Side-chain variants of a minibinder against a LAGLIDADG endonuclease

This site on a halobacterial LAGLIDADG endonuclease posed a problem of mixed chemistry. Aromatic rings and small helical residues lay among charged groups and loops, so a binder had to cover nonpolar surface without stranding polar atoms. All structures and changes in binding were computed, not measured.

Target sequence: MVTDDLENDWRRPYAAGAFDWGGTLSASLRKKGSSKFGYEVVFEIRFKKASPEAVGLVDELCTDLGLNPKASVEERDDIGDQYEVRLTTRNDVRTFLEYVGPFLAARHEQAAILLEDVFPALDEGRHRTAEGMVEVASMLDRVQERGFQRGGSHKKYDAETVADDLGVSL

Starting 74-residue minibinder: SIEEELEKLGVIEKIPLDKEDKEMLESAMKSVEKLNKGREELIFLVPLESGELFVYNVPKEEAEKFKEEVKKIL

A model of the two together, with the target as the first chain:
């Protein structure tokens, strides 16, 4: 549970802006042979900054929220080092989106679909049936449709593909 | 210097801004307005031409004086 101090923390609107304009959100299916239908749902939020102080602020905020941020440095010859923080689990992504959600502008619809549709469906275990997995894939298609990404970089396992694979009628 | 005068107003945090942070900064400043509604201590974000963002936490009753002081310095 986010404390009153964290709810009123100046870092909250800062992190929302950083996510809206400088972050990336990935929510998709990946092949995993040990999973019931050969698919797992994966989530990632990533922040990248040229300044270690700026990314360090996001890293510290996530830690204060009880999350497990993963920090790294990407060396780039053309623009210098890029500092990165990633949230890679369902619960960390959910908690972050709940925290910044009231302040989101550009990504508010993506966050809403995840918080209102995808996460509840997974909590209920709907992905444990073939039909439910297709429903989850359809929700993820809607998240990807609201992204700022150009092209079809995350279309590999869309609802149609998953439905065909699992023998489910759309 | 502008930085030294702004520091005298009680800066609580300084954050380097990336060159690509213009939209992020505008969004964050709007979000701070939303956060400030109904509060007795207000957050102000002051971007500098040097490429830093200064953060302040100012009592509501001092907010107009603070904004005037910032305007004089900038």
């Amino acid at each position: 549970m986010v404390t009153d101090d964290l709810e009123n923390d100046w870092r909250r609107p800062y992190a929302a802006g950083a996510f809206d304009w400088g972050g990336t959100l990935s929510a998709s299916l990946r092949k995993k042979g040990s999973s019931k239908f050969g698919y797992e749902v994966v989530f990632e939020i990533r922040f990248k900054k040229a300044s270690p102080e700026a990314v360090g602020l996001v890293d510290e905020l996530c830690t204060d929220l009880g999350l497990n941020p993963k920090a790294s440095v990407e060396e780039r010859d053309d623009i210098g080092d890029q500092y990165e923080v990633r949230l890679t689990t369902r619960n960390d992504v959910r908690t972050f989106l709940e925290y910044v959600g009231p302040f989101l502008a550009a990504r508010h619809e993506q966050a809403a679909i995840l918080l209102e549709d995808v996460f509840p469906a997974l909590d209920e275990g709907r992905h444990r049936t073939a039909e439910g997995m297709v429903e989850v894939a359809s929700m993820l298609d809607r998240v990807q449709e609201r992204g700022f990404q150009r092209g079809g970089s995350h279309k590999k396992y869309d609802a149609e593909t998953v439905a065909d694979d699992l023998g489910v009628s759309l | 210097s502008i930085e030294e005068e702004l520091e005298k107003l009680g800066v609580i945090e300084k954050i380097p801004l990336d060159k690509e942070d213009k939209e992020m900064l505008e969004s964050a400043m709007k979000s701070v307005e939303k956060l400030n509604k109904g509060r007795e201590e207000l957050i102000f974000l002051v971007p500098l031409e040097s490429g830093e963002l200064f953060v302040y936490n100012v009592p509501k009753e001092e907010a107009e004086k603070f904004k005037e002081e910032v305007k004089k310095i900038l």

Each candidate was compared with its parent, the best design up to that point. All mutations were in the binder.

The first candidate combined Met24Gln and Arg39Pro. Met24, in helix 2, had rested against target Tyr14, Gly17, Ala18 and Trp21, while the loop residue Arg39 hydrogen-bonded to target Asn8. The prediction for the pair was a setback. The binder adopted a different pose in which neither new residue held a steady contact, plausibly because glutamine suited the nonpolar patch poorly and proline could donate no hydrogen bond.

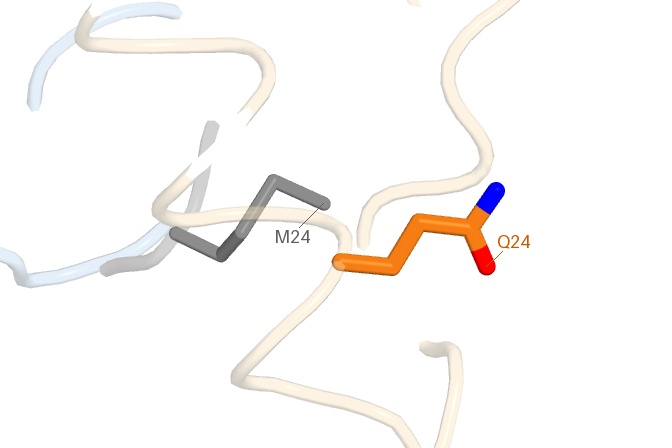
Met24Gln, with the old binder overlaid on the new pose (old side chain gray, new orange; target residues, blue when present, are out of range). The close-ups each come from a single predicted structure, whose polar contacts are dashed; the discussion ignores those that don't recur across predictions.

Leu35Val and Val55Ile altered a helix 2 residue touching target Asn8, Pro13 and Phe103 and a strand 3 residue touching target Trp10. Predicted binding worsened sharply. No reliable pose emerged, so the contacts offered no explanation, although valine has less reach than leucine and favors helices less.

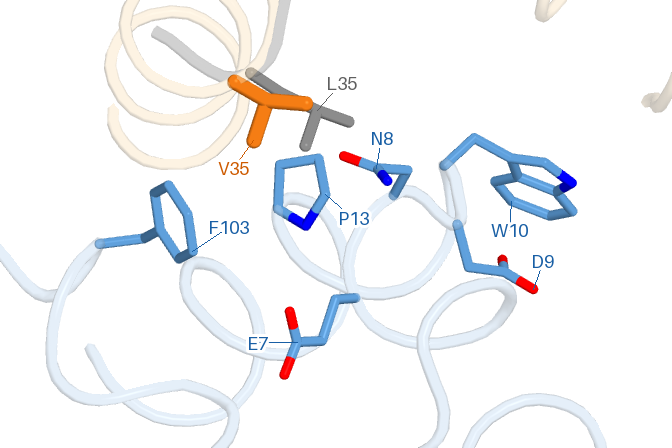
Leu35Val beside target Asn8, Trp10, Pro13 and Phe103.

Ile12Val came with Asp21Asn. Ile12, in strand 1, had no lasting target contact, whereas Asp21, in helix 2, formed a salt bridge with target Lys49. The complex was predicted to be much weaker than the parent's, and its geometry was uncertain. Asparagine may have surrendered the charge without offering nonpolar contact in exchange.

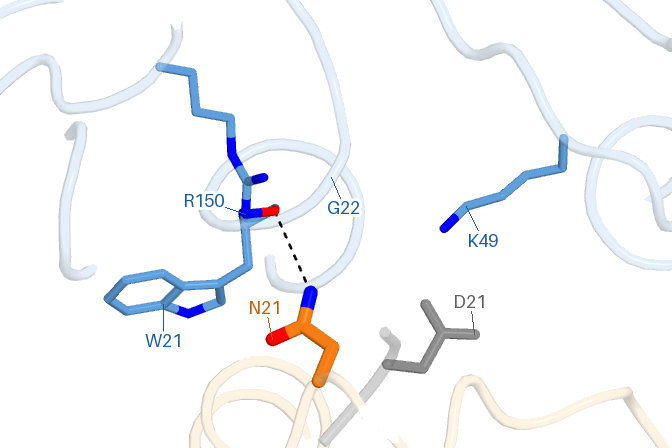
Asp21Asn near target Trp21, Lys49 and Arg150.

Asp21Ile and Leu35Tyr replaced the partner of target Lys49 and the leucine against target Asn8, Pro13 and Phe103. The computed result was a large improvement, and this candidate became the parent. Ile21 met target Ala54, while Tyr35 kept the leucine's contacts and added a hydrogen bond to the Asn8 backbone. Nearby, binder Glu20 settled against target Lys49, and binder Asp18 switched its hydrogen bond from target Ala50 to Ser51. The new packing and polar anchor probably outweighed the lost salt bridge, though neither mutation was tested alone.

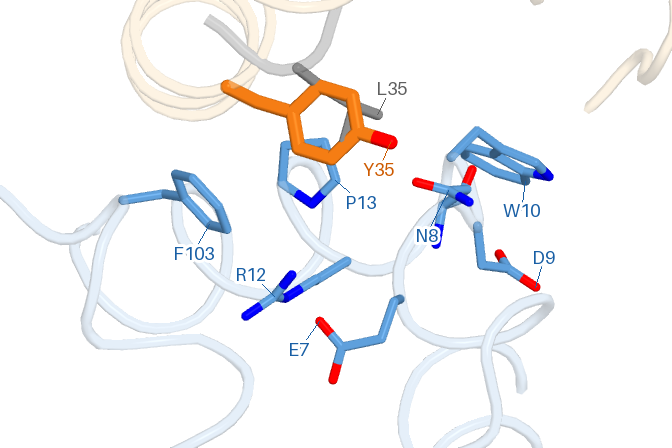
Leu35Tyr among target Asn8, Arg12, Pro13 and Phe103.

Arg39Phe and Val55Leu followed. In the new parent, Arg39 hydrogen-bonded to target Asn8 near the like charge of target Arg12, and Val55 touched target Trp10. Modelled binding deteriorated greatly. The pose shifted, neither replacement kept a steady contact, and binder Met24 lost target Trp21. Any relief of charge repulsion apparently failed to cover these losses.

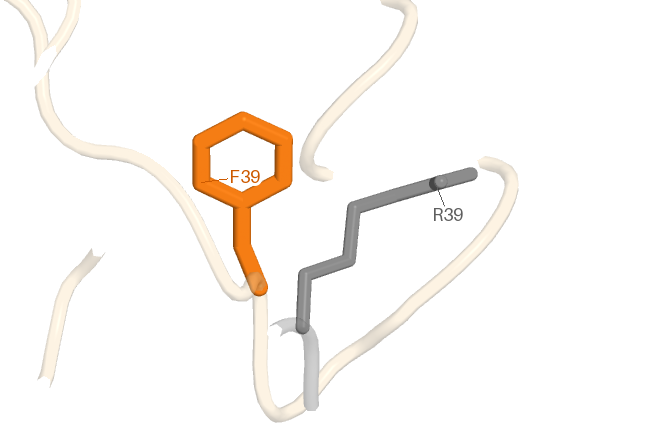
Arg39Phe, with the old binder overlaid on the new pose.

Glu13Val and Glu23Met exchanged two glutamates that lay against target tryptophans, Trp10 for the first (strand 1) and Trp21 for the second (helix 2). The variant was expected to bind far less tightly than the parent. Val13 still touched Trp10, but Met23 found no stable partner, and binder Ile15 lost target Leu57. Greater hydrophobicity beside an aromatic ring did not appear to ensure better packing.

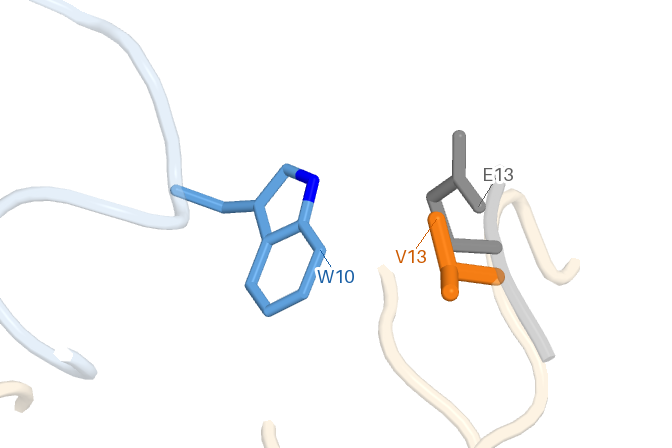
Glu13Val next to target Trp10.

Pro16His was paired with Ser31Ile. Pro16, in strand 1, had touched target Glu53. Ser31, in helix 2, sat against target Pro13, Ala16 and Phe103 and hydrogen-bonded to the backbone of Gly17 and Phe103. The prediction was a major setback, with no dependable placement of the binder. Isoleucine may have crowded a snug site while removing its hydroxyl, but the histidine could also have contributed.

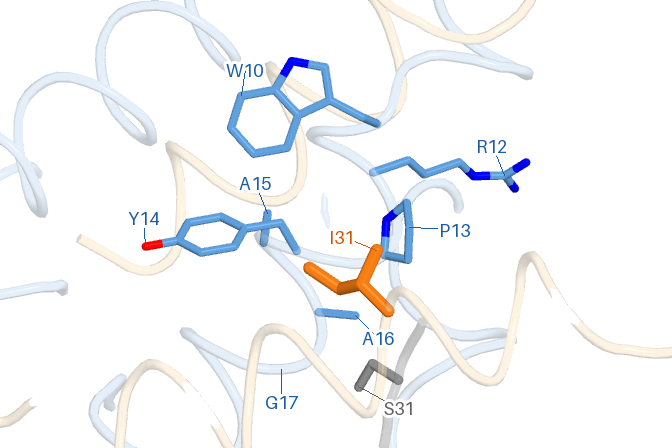
Ser31Ile, overlaid on the parent's pose, with target Pro13, Ala16 and Gly17.

Ala28Met and Val32Trp enlarged two helix 2 residues that touched target Tyr14 and Pro13, respectively. Computed binding fell steeply. Yet both kept those partners, with Met28 adding target Gly17 and Trp32 adding target Trp10 and Tyr14. The contacts did not explain the loss; the combined bulk may have been excessive.

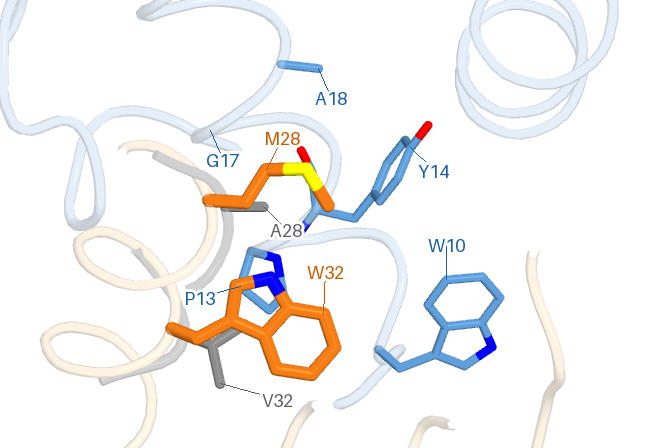
Ala28Met and Val32Trp with target Trp10, Pro13, Tyr14 and Gly17.

Ala28Leu and Lys34Arg also lay in helix 2. Ala28 had touched only target Tyr14, and Lys34 had leaned on target Phe103 while hydrogen-bonding to the Leu104 backbone. This complex was predicted to be tighter than the parent's, and both mutations were carried forward. Leu28 covered target Tyr14, Gly17 and Ala18. Arg34 formed a salt bridge with target Asp20, hydrogen-bonded to the Phe103 backbone and touched Phe103 and Ala105. Leucine plausibly filled space over the small target residues while arginine supplied a charge pair, but their shares could not be separated.

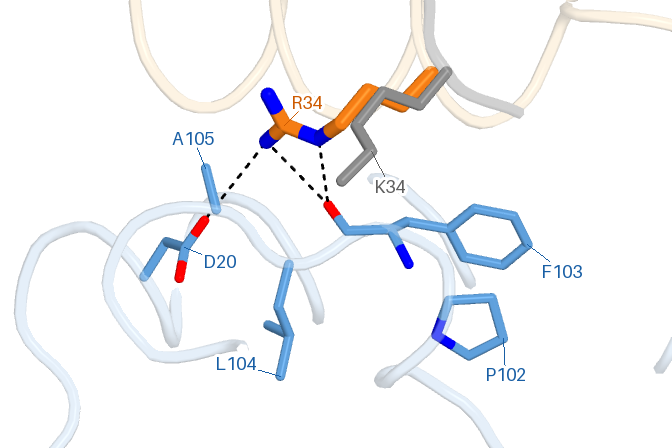
Lys34Arg with target Asp20, Phe103, Leu104 and Ala105.

Pro16Leu and Arg39Val removed the proline beside target Glu53 and the arginine bonded to target Asn8. The modelled outcome was a severe setback, and the pose was unresolved. Losing either proline's rigidity or the loop's hydrogen bond could have been responsible.

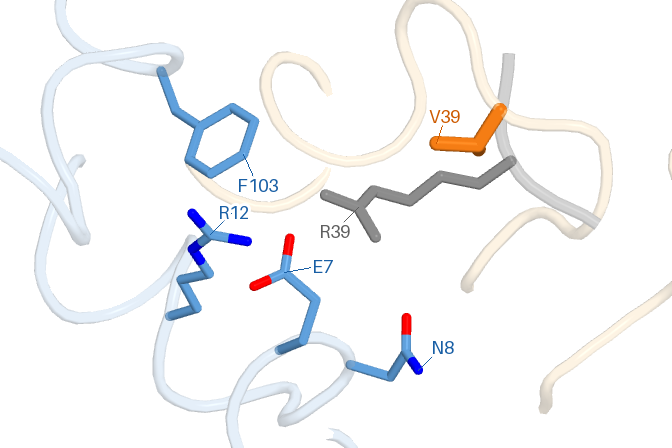
Arg39Val, overlaid on the parent's pose, near target Asn8, Arg12 and Phe103.

Glu20His was joined by Met24Val. Binder Glu20, in helix 2, had lain along target Lys49, Ala50 and Ser51, bonding to the Ala50 backbone, and Met24 had spanned target Tyr14, Ala18, Trp21 and Phe47. Predicted binding became much worse. His20 bonded to the Lys49 backbone instead, and Val24 retained only Trp21, suggesting that valine was too short for this aromatic patch.

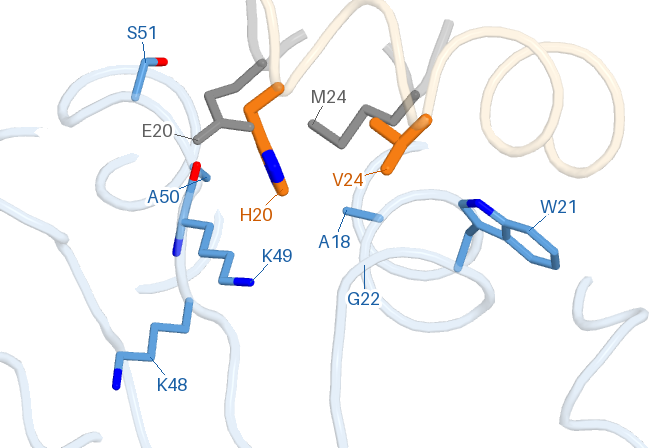
Glu20His and Met24Val with target Ala18, Trp21, Lys49 and Ala50.

Glu13Ser and Ile43Leu changed residues in strands 1 and 2 that both touched target Trp10. The variant was expected to bind about as tightly as the parent, which was retained. Both replacements still reached Trp10, and Leu43 added target Pro13, while binder Tyr35 lost target Arg12. These small changes may have balanced out.

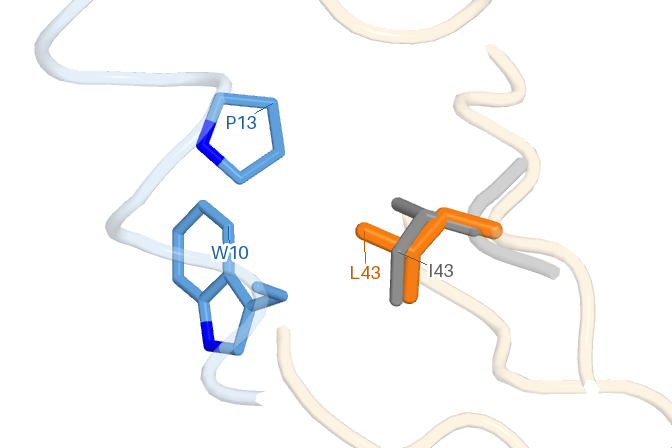
Ile43Leu beside target Trp10 and Pro13.

Ser27Ala and Arg39Glu altered two hydrogen-bonding residues: Ser27, in helix 2, engaged the backbone of target Gly17, and Arg39 engaged target Asn8. The calculation gave a large setback. The binder sat differently, with neither new residue in steady contact. Glutamate might have been expected to pair with target Arg12, but it did not, and the lost hydrogen bonds probably mattered.

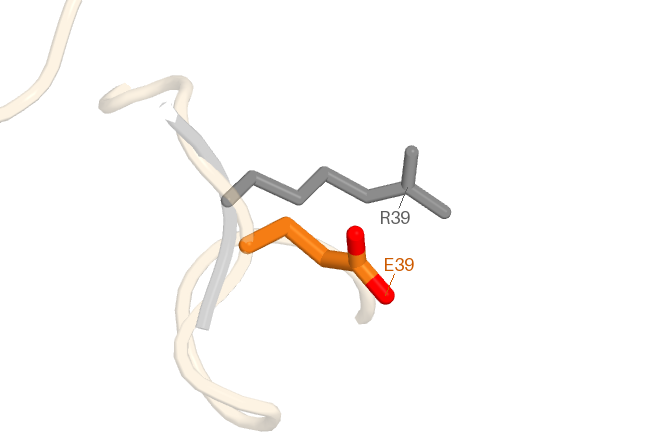
Arg39Glu, with the old binder overlaid on the new pose.

Glu20Asp and Tyr35Leu shortened the residue along target Lys49 to Ser51 and removed the tyrosine bonded to the backbone of target Asn8. Binding worsened greatly in the prediction. The new aspartate hydrogen-bonded to the backbone of target Ala50 and Ser51, but Leu35 kept only target Pro13 and Phe103, and binder Arg34 lost its salt bridge to target Asp20. This again suggested a role for the tyrosine without isolating it.

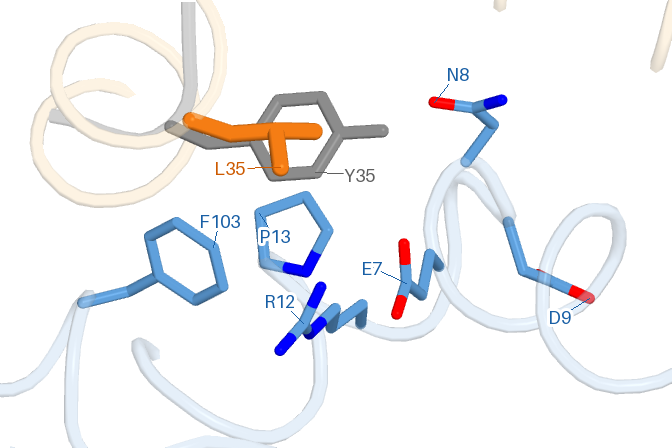
Tyr35Leu among target Asn8, Arg12, Pro13 and Phe103.

Ser27Gln with Arg39Glu lengthened the residue against target Gly17 and reversed the charge beside target Asn8. The complex was computed to be far weaker than the parent's, and no trustworthy pose was obtained. Glutamine may have been unable to reproduce serine's close backbone bond, though Arg39Glu alone could have accounted for both results involving Ser27.

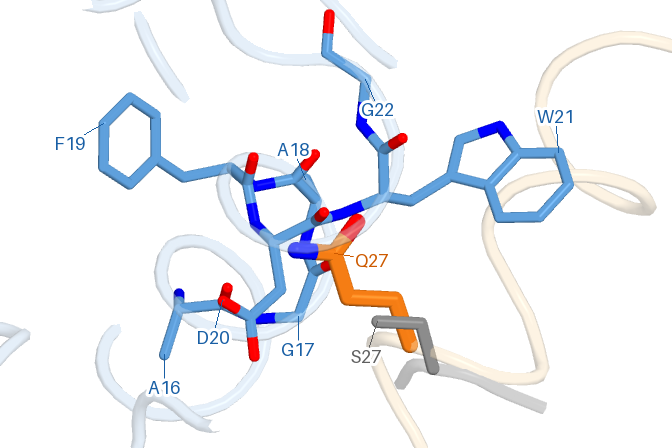
Ser27Gln, overlaid on the parent's pose, near target Gly17, Asp20 and Trp21.

The best design carried Asp21Ile, Ala28Leu, Lys34Arg and Leu35Tyr. Its interface was modelled with confidence, and its predicted binding was far better than that of the start.

Final sequence: SIEEELEKLGVIEKIPLDKEIKEMLESLMKSVERYNKGREELIFLVPLESGELFVYNVPKEEAEKFKEEVKKIL

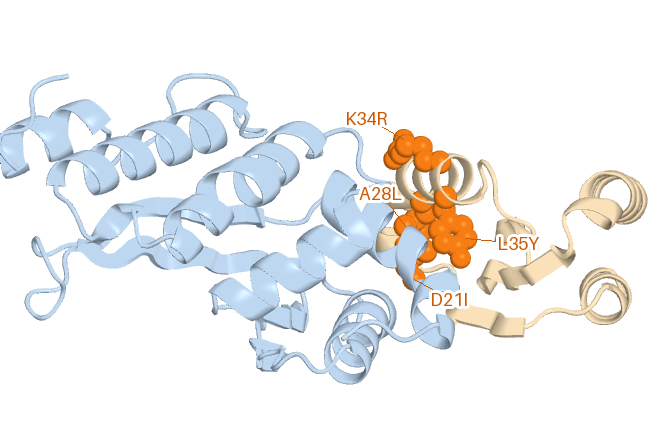
The final complex, with the target pale blue, the binder pale orange and side chains differing from the start as orange spheres.

Overall, the predictions favored a binder helix with nonpolar side chains of suitable reach: Ile21 against target Ala54, Met24 among target Tyr14, Trp21 and Phe47, and Leu28 over target Gly17 and Ala18. They also favored polar anchors, with small Ser27 and Ser31 bonding to the target backbone, Arg34 pairing with target Asp20, and Tyr35 and Arg39 holding target Asn8. Binder strand residues, including Ile15, Ile43 and Val55, supplied aliphatic cover for target Trp10.

The predictions disfavored shortening positions 24 and 35, adding bulk at 27, 31 or 32, and replacing Pro16 or Arg39. Every candidate lacking that arginine had an altered or uncertain pose. Because all mutations came in pairs, these preferences for individual positions remained inferences.